# A nanobody against poxvirus glutaredoxin-1, residue by residue

Our target was glutaredoxin-1 from Poxviridae: MAQKFVTDKIKEDRITLFIKEGCPFCKRAIDFLTQRQFRKYKLSIYDIAEFKQEHELRDYFYTSTGANTVPRIFIGLTSIGGYSDMIELYQTGELYDMISVAKC

The binder started as this 122-residue nanobody: EVQLQASGGGFVQPGGSLRLSCAASGSTDDINFIGWFRQAPGKEREFVSAILWDGGSFSYYADSVKGRFTISRDNSKNTVYLQMNSLRAEDTATYYCAPIGEGLFGLSYDYWGQGTQVTVSS

Predicted complex (target, then binder):
């Protein structure tokens, strides 16, 4: 059920964020990915409150991506982790490479 | 480029309701969020609400309208709506919709279209 929720929403052609309302790092991730330099890439955003059993979804994130925190960020079908992970990839130049590979 | 046209304004009494529409035409490939903004005479423009154009159900509201206004979209009509309930005199303004230009929380946008007037008066 949690796996299906996530796999139904991530797609090869876009960046997908799983967030929770009120989360400061979720706001930062959204603000970063909506800047002009990323505007042409498709962006999907889902609040984990959409899933009835939140703790089951967080357990799935832990086993599948290594952390149960939000934001959870996917470039195409590949997890890149959370906000700090994304910023590190950006600072090394690797984030754009991953976006290009994912056909975003 | 995208063309956005706001409509649906009118006159209502305090406590009343209106639904605004923002119809999109042209290319929408380069937009993430569409936002509603308003400006009353003699005041600065202010952010009202924004919704993710394509990619889930995420939306965001200014504190002044949270709980009273609901933003939504209809993908089959390329239209974003703003349902305004429990209207107050201070909601009187010209309302505009625009794509967000420089990050959602940066509150910048690429252009103004024509707005639609909302007047709340007893």
């Amino acid at each position: 059920m949690a796996q299906k929720f996530v796999t139904d929403k991530i797609k090869e052609d876009r960046i997908t964020l799983f967030i929770k309302e009120g989360c400061p790092f979720c706001k930062r991730a959204i603000d970063f990915l909506t800047q002009r330099q990323f505007r042409k890439y498709k962006l999907s955003i889902y609040d984990i409150a959409e899933f009835k059993q939140e703790h089951e979804l967080r357990d799935y994130f832990y086993t599948s991506t290594g952390a149960n925190t939000v934001p959870r960020i996917f470039i195409g079908l590949t997890s890149i982790g959370g906000y700090s992970d994304m910023i590190e990839l950006y600072q090394t130049g690797e984030l754009y490479d991953m976006i290009s590979v994912a056909k975003c | 480029e995208v063309q956005l046209q706001a409509s649906g304004g009118g006159f209502v009494q305090p406590g009343g309701s209106l639904r605004l529409s923002c119809a999109a035409s042209g290319s929408t490939d380069d937009i993430n969020f569409i936002g509603w903004f308003r400006q009353a005479p003699g005041k600065e423009r202010e952010f009202v609400s924004a919704i993710l154009w394509d990619g889930g159900s995420f939306s965001y509201y200014a504190d002044s309208v949270k709980g009273r206004f609901t933003i939504s979209r209809d993908n089959s009509k390329n239209t974003v709506y703003l349902q305004m309930n429990s209207l107050r005199a201070e909601d009187t303004a010209t309302y505009y919709c625009a794509p967000i230009g420089e990050g959602l929380f940066g509150l910048s946008y690429d252009y103004w279209g024509q707005g639609t007037q909302v007047t709340v008066s007893s």

Every structure and outcome here came from computation, and none was measured in a laboratory. Residues are numbered sequentially along each chain, without an antibody numbering scheme.

The site had three parts. A target helix presented Lys27, Ile30, Asp31 and Thr34, the loop after it carried Arg36 and Arg39, and a neighbouring strand ran from Leu43 to Tyr46. The nanobody laid CDR3 along the helix and loop and CDR2 against the strand, while CDR1 touched all three. Each round made one or more replacements in the best design so far, which we will call the parent.

## CDR3 at the arginine loop and the helix

We begin with G101W, which increased predicted affinity. The binder's Gly101 had offered only a backbone hydrogen bond to the target's Arg39. Tryptophan rested against both Arg36 and Arg39, and its backbone bonded to that of Arg36. Meanwhile, the salt bridge to Arg39 passed from the binder's Asp110 to its Asp30. A broad aromatic ring suits the long, flat-tipped side chain of arginine, which plausibly explained the gain. Trp101 was carried forward.

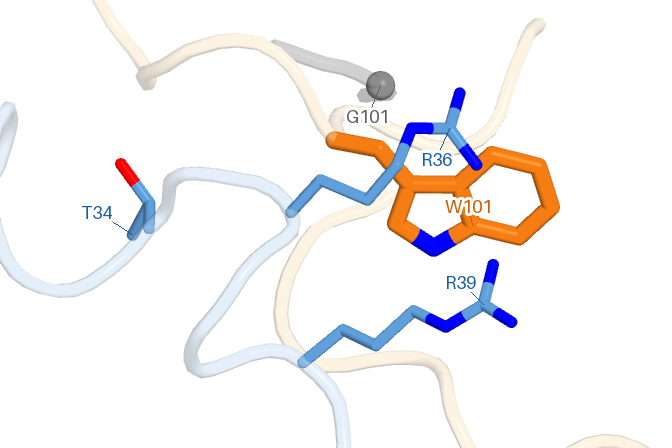
G101W beside target Thr34, Arg36 and Arg39, with the old side chain in gray, the new one in orange and the target in blue. Dashes in these pictures mark polar contacts in a single prediction; the text counts only contacts that most of the models share.

With F105V, also in CDR3, the design was expected to be a stronger binder, and it became the parent. Phe105 had lain across the target's Lys27, Ile30 and Asp31, with a backbone hydrogen bond to Asp31, whereas valine made no lasting contact. So where did the gain come from? The binder's Leu104 now reached Lys27 and Asp31, and its Asn32 settled against the target's Leu43. Removing the ring may have let other residues seat better.

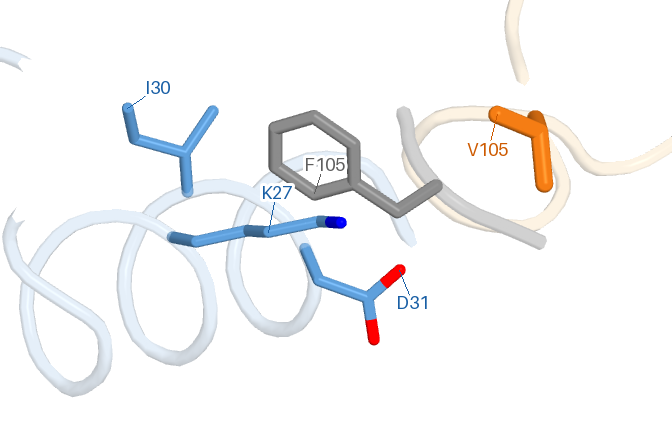
F105V with target Lys27, Ile30 and Asp31.

## The strand edge and the neighbouring loop

Round three made L52Q in CDR2, and predicted affinity decreased sharply. Leu52 had sat against Ser44 and Ile45 of the target strand. With glutamine, no reliable binding arrangement emerged, so there were no new contacts to interpret. A polar amide was probably a poor substitute for leucine beside the hydrophobic Ile45.

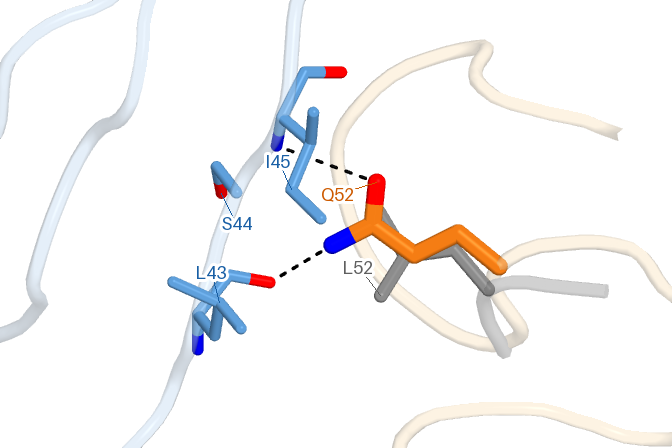
L52Q with target Leu43, Ser44 and Ile45.

The CDR1 replacement D30E left predicted affinity about the same. Aspartate had leaned on the target's Arg39 and formed a salt bridge with it. Glutamate, one carbon longer, kept the bridge and lay against Lys40. Either acid appeared to suit this basic patch, and the parent stayed as it was.

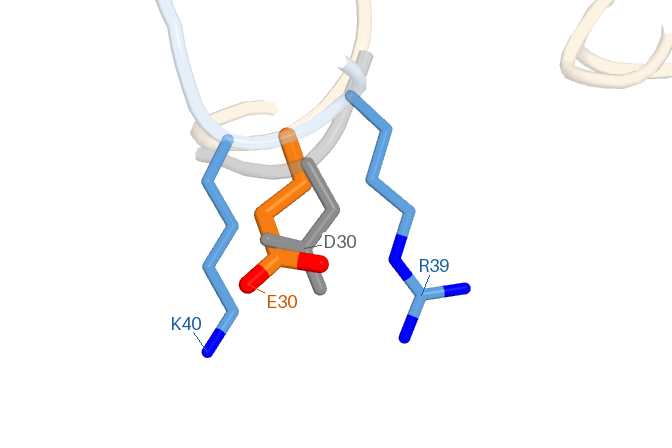
D30E with target Arg39 and Lys40.

G103N, back in CDR3, was expected to give a much weaker binder. Gly103 had made a backbone-to-backbone hydrogen bond with the target's Thr34, and asparagine held no stable contact. Next door, the binder's Leu104 lost its packing against Lys27 and Ile30 and its backbone bond to Asp31. Glycine can approach closely and adopt backbone angles that are difficult for other residues, and the loop may have depended on that.

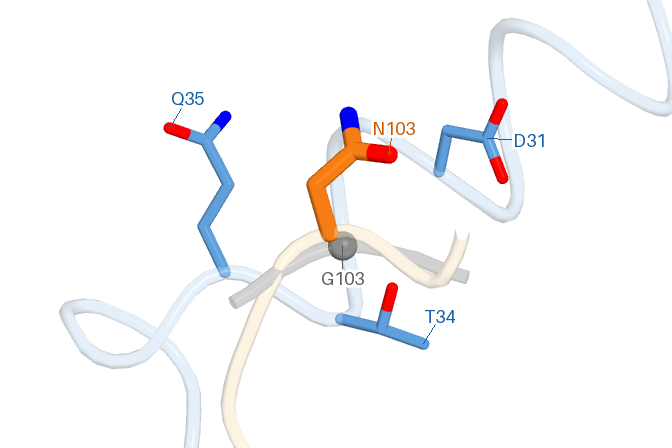
G103N with target Asp31, Thr34 and Gln35.

Round six was the reversal W101G, and predicted affinity decreased. Tryptophan had covered the target's Arg39 and bonded to the backbone of Arg36, but glycine only grazed them. The binder also lost the backbone bond from Leu104 to Thr34 and the salt bridge from Asp110 to Arg36. This agreed with the first round and suggested that the ring helped steady the surrounding loop.

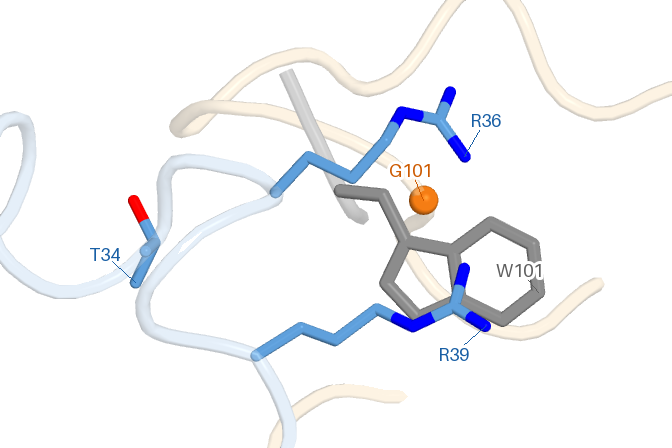
W101G with target Thr34, Arg36 and Arg39.

The pair L52Q/G106S produced a large decrease in predicted affinity. This time Gln52 could be placed: it lay against the target's Ser44 and Ile45, as leucine had, and hydrogen-bonded to the backbone of Leu43 and Ile45. Position 106 in CDR3 made no consistent contact as glycine or serine. The binder's Ser57 gained bonds to Ile45 and Glu50, but its Gly55 lost the backbone bond to Ile45, Asp54 lost its salt bridge to Lys42, and Phe33 left the target's Ile30. Since L52Q had been very costly alone, there was no need to blame the serine.

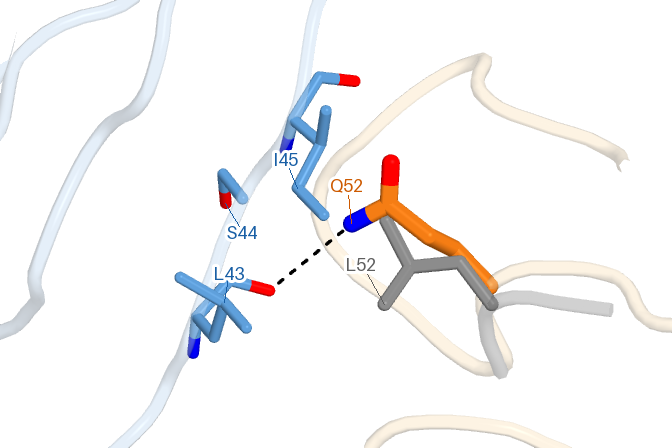
L52Q with target Leu43, Ser44 and Ile45.

L52W was likewise expected to be a far weaker binder. Where leucine had fitted against the target's Ser44 and Ile45, tryptophan yielded no trustworthy model of the complex. Taken with glutamine, this suggested that the position needed both a nonpolar side chain and a moderate size.

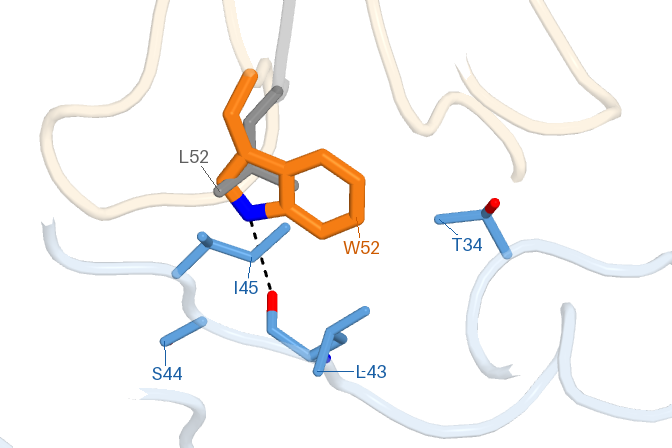
L52W with target Thr34, Leu43, Ser44 and Ile45.

In round nine, D30E/L52Q, predicted affinity decreased steeply. Glu30 touched the target's Arg39 without the salt bridge that aspartate had made. Gln52 stayed against Ile45 and again bonded to the strand backbone, and the binder's Ser57 again found Ile45 and Glu50. However, its Asn32 shifted to Thr34, giving up its backbone partners Tyr41 and Leu43. D30E alone had been neutral, so glutamine was the likely cause. Its new hydrogen bonds apparently could not make up for the disturbance nearby.

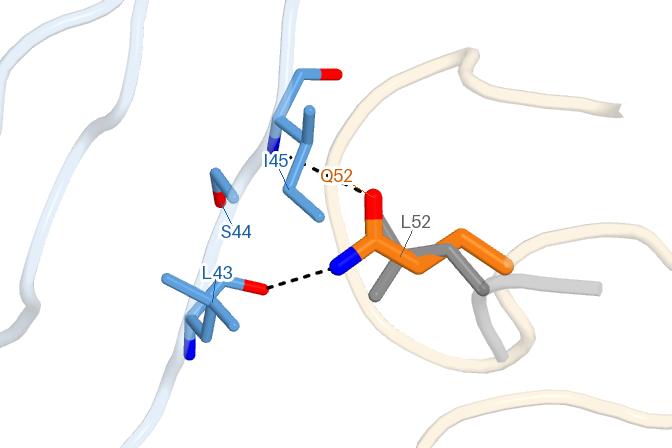
L52Q with target Leu43, Ser44 and Ile45.

## Around the end of the helix

Predicted affinity decreased with L104W in CDR3. Leucine had spanned the target's Lys27, Ile30 and Asp31 while its backbone bonded to Asp31 and Thr34. Tryptophan retained only packing against Ile30 and a hydrogen bond to Asp31. The binder's Tyr60 reached Lys27, but its Phe33 lost Ile30 and Asp110 lost the bridge to Arg36. The larger ring seemed to fit the helix less well.

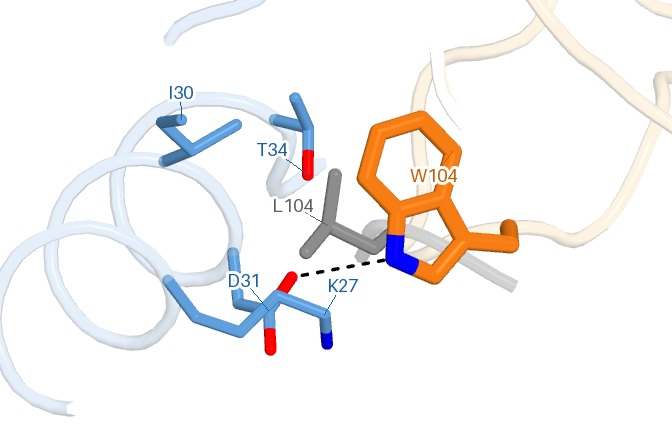
L104W with target Lys27, Ile30, Asp31 and Thr34.

E102H made a design expected to bind far more weakly. Glu102, in CDR3, had formed a salt bridge with the target's Arg36. Histidine still lay against that arginine and made a backbone bond to Thr34, but being mostly uncharged, it could not supply the ion pair. The binder's Leu104 also lost Lys27 and its own bond to Thr34. The missing negative charge was a likely part of the cost.

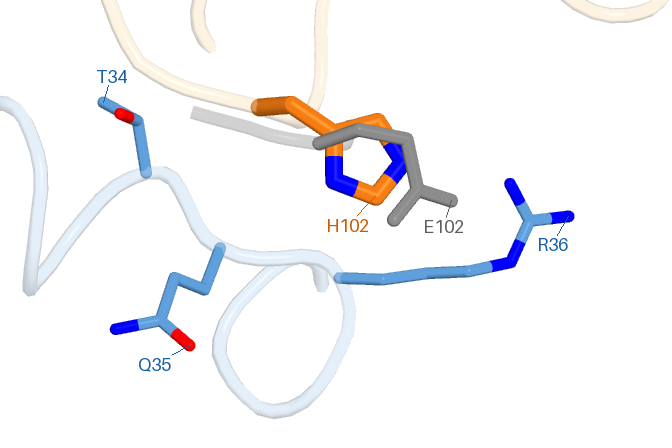
E102H with target Thr34, Gln35 and Arg36.

Round twelve combined N32D/E102D, and predicted affinity decreased greatly. In CDR1, Asn32 had rested on the target's Lys42 and Leu43 and hydrogen-bonded to the backbone of Tyr41 and Leu43. Aspartate, whose charged side chain cannot donate such bonds, only skimmed the surface. Asp102 preserved glutamate's salt bridge to Arg36, although the binder's Asp110 lost its own and Leu104 lost its bond to Thr34. Neither replacement was tested alone, so the cost could not be divided between them.

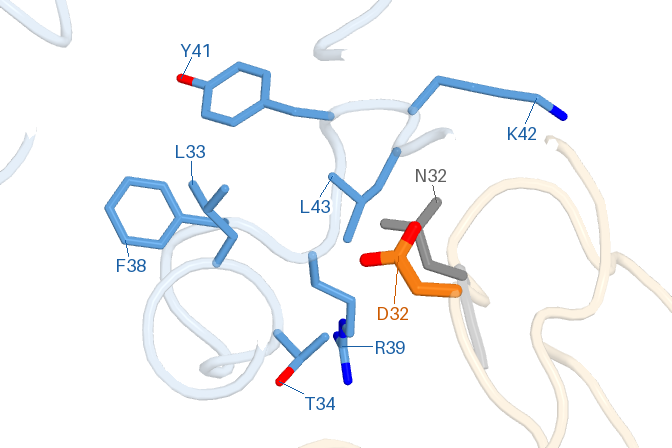
N32D with target Leu33, Thr34, Phe38, Arg39, Tyr41, Lys42 and Leu43.

For L104K, the expectation was a much weaker binder. Leucine's contacts along the target helix gave way to a complex that could not be modelled with confidence. Lysine might have paired with Asp31, but it also brought a positive charge near Lys27 and the hydrophobic Ile30. Considering tryptophan too, this surface seemed to prefer a compact, nonpolar side chain.

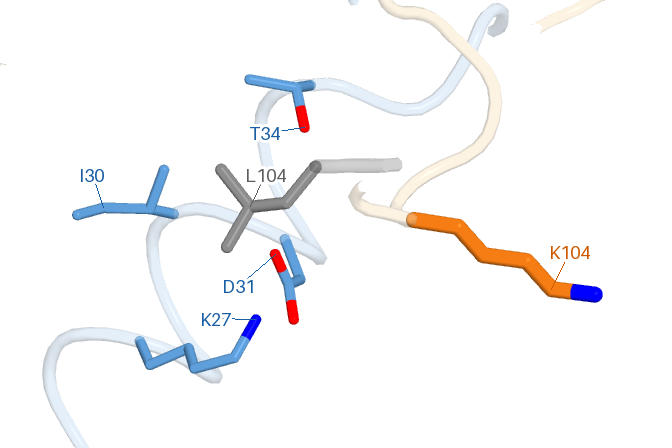
L104K with target Lys27, Ile30, Asp31 and Thr34.

## Along the strand and across the helix face

G55S, in CDR2, decreased predicted affinity. Serine kept glycine's backbone bond to the target's Ile45, touched Ser44 and hydrogen-bonded to Arg14, while the binder's Ser57 gained a backbone bond to Ile45. These contacts did not explain the loss. Perhaps the turn needed glycine's flexibility.

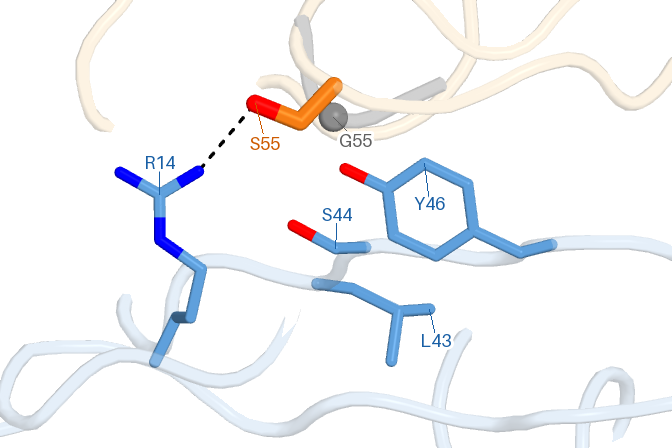
G55S with target Arg14, Leu43, Ser44 and Tyr46.

Next came D30E/F33L, both in CDR1, and predicted affinity increased. Glu30 kept aspartate's salt bridge to the target's Arg39 and added contact with Lys40. The binder's Phe33 had touched Ile30, Thr34 and Ile45, whereas leucine touched only Thr34. New hydrogen bonds appeared from the binder's Gly55 to Ser44, Ser57 to Glu50, and framework Tyr60 to Lys27. D30E alone had made little difference to this same parent, which pointed to F33L, at least in the company of Glu30. The smaller side chain may have let the surfaces settle together. Both replacements entered the parent.

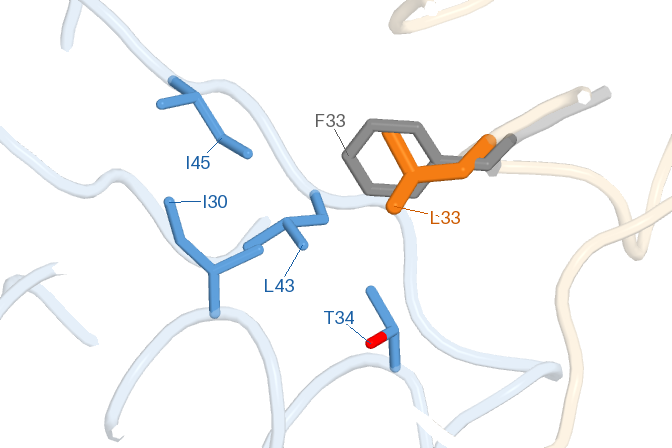
F33L with target Ile30, Thr34, Leu43 and Ile45.

The CDR3 pair V105F/G106S was expected to give a far weaker binder. Neither Val105 nor Gly106 had held on to the target. Phenylalanine now covered Lys27, Ile30 and Asp31, and both new residues hydrogen-bonded to Asp31. Across the interface, however, the binder's Asn32 lost its packing and hydrogen bond with Leu43, and Asp54 lost its salt bridge to Lys42. Contact with the helix seemed to come at the strand's expense.

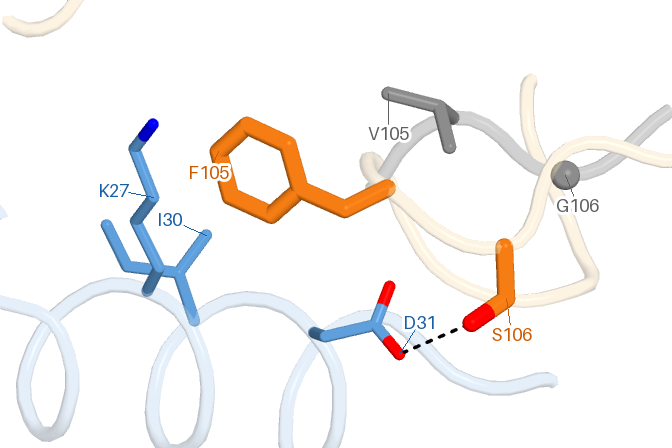
V105F/G106S with target Lys27, Ile30 and Asp31.

With V105F alone, predicted affinity again decreased sharply. Unlike valine, the ring lay on the target's Lys27 and Asp31, with a backbone bond to Asp31, and the same Asn32 and Asp54 contacts disappeared. Serine was therefore not needed for the loss. As in round two, phenylalanine here seemed to keep the nanobody from seating properly against the strand.

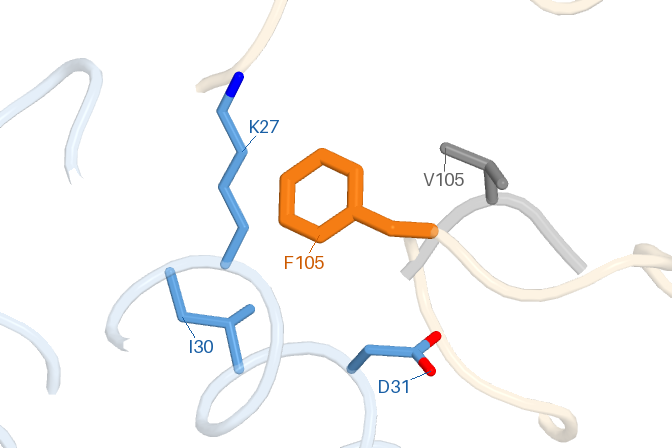
V105F with target Lys27, Ile30 and Asp31.

## The interface as a whole

The best design came from round fifteen and carried D30E/F33L/G101W/F105V. It was expected to be a much stronger binder than the starting nanobody, and its interface was modelled with confidence.

Its sequence was: EVQLQASGGGFVQPGGSLRLSCAASGSTDEINLIGWFRQAPGKEREFVSAILWDGGSFSYYADSVKGRFTISRDNSKNTVYLQMNSLRAEDTATYYCAPIWEGLVGLSYDYWGQGTQVTVSS

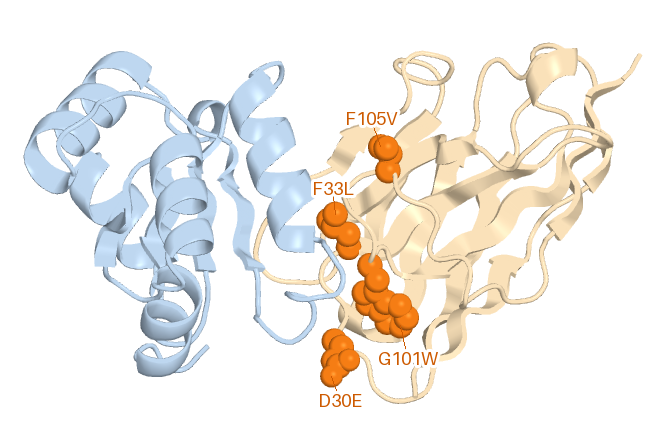
The final complex, with the target in pale blue, the binder in pale orange and the side chains that differ from the start as orange spheres.

So what did this target want? At its Arg36 and Arg39, the predictions favored aromatic cover from the binder's Trp101 and negative charge around it, from Glu102, Asp110 and either acid at position 30. Along its helix, they favored glycine at binder position 103 and leucine at 104, with their backbones bonded to Thr34 and Asp31.

At the strand, the preferred binder had a medium-sized, nonpolar Leu52 and glycine at 55. Its Asn32 bonded to the target backbone, Asp54 paired with Lys42, and Phe58 lay on Ile19, Ile30 and Ile45, although none of those three binder positions was varied alone.

The predictions argued against glutamine or tryptophan at binder position 52, lysine or tryptophan at 104, histidine at 102, and the side chains tried in place of Gly55 and Gly103. They also favored valine over phenylalanine at 105 and, alongside Glu30, leucine over phenylalanine at 33. At those positions, touching less of the target went with a better predicted fit for the interface as a whole.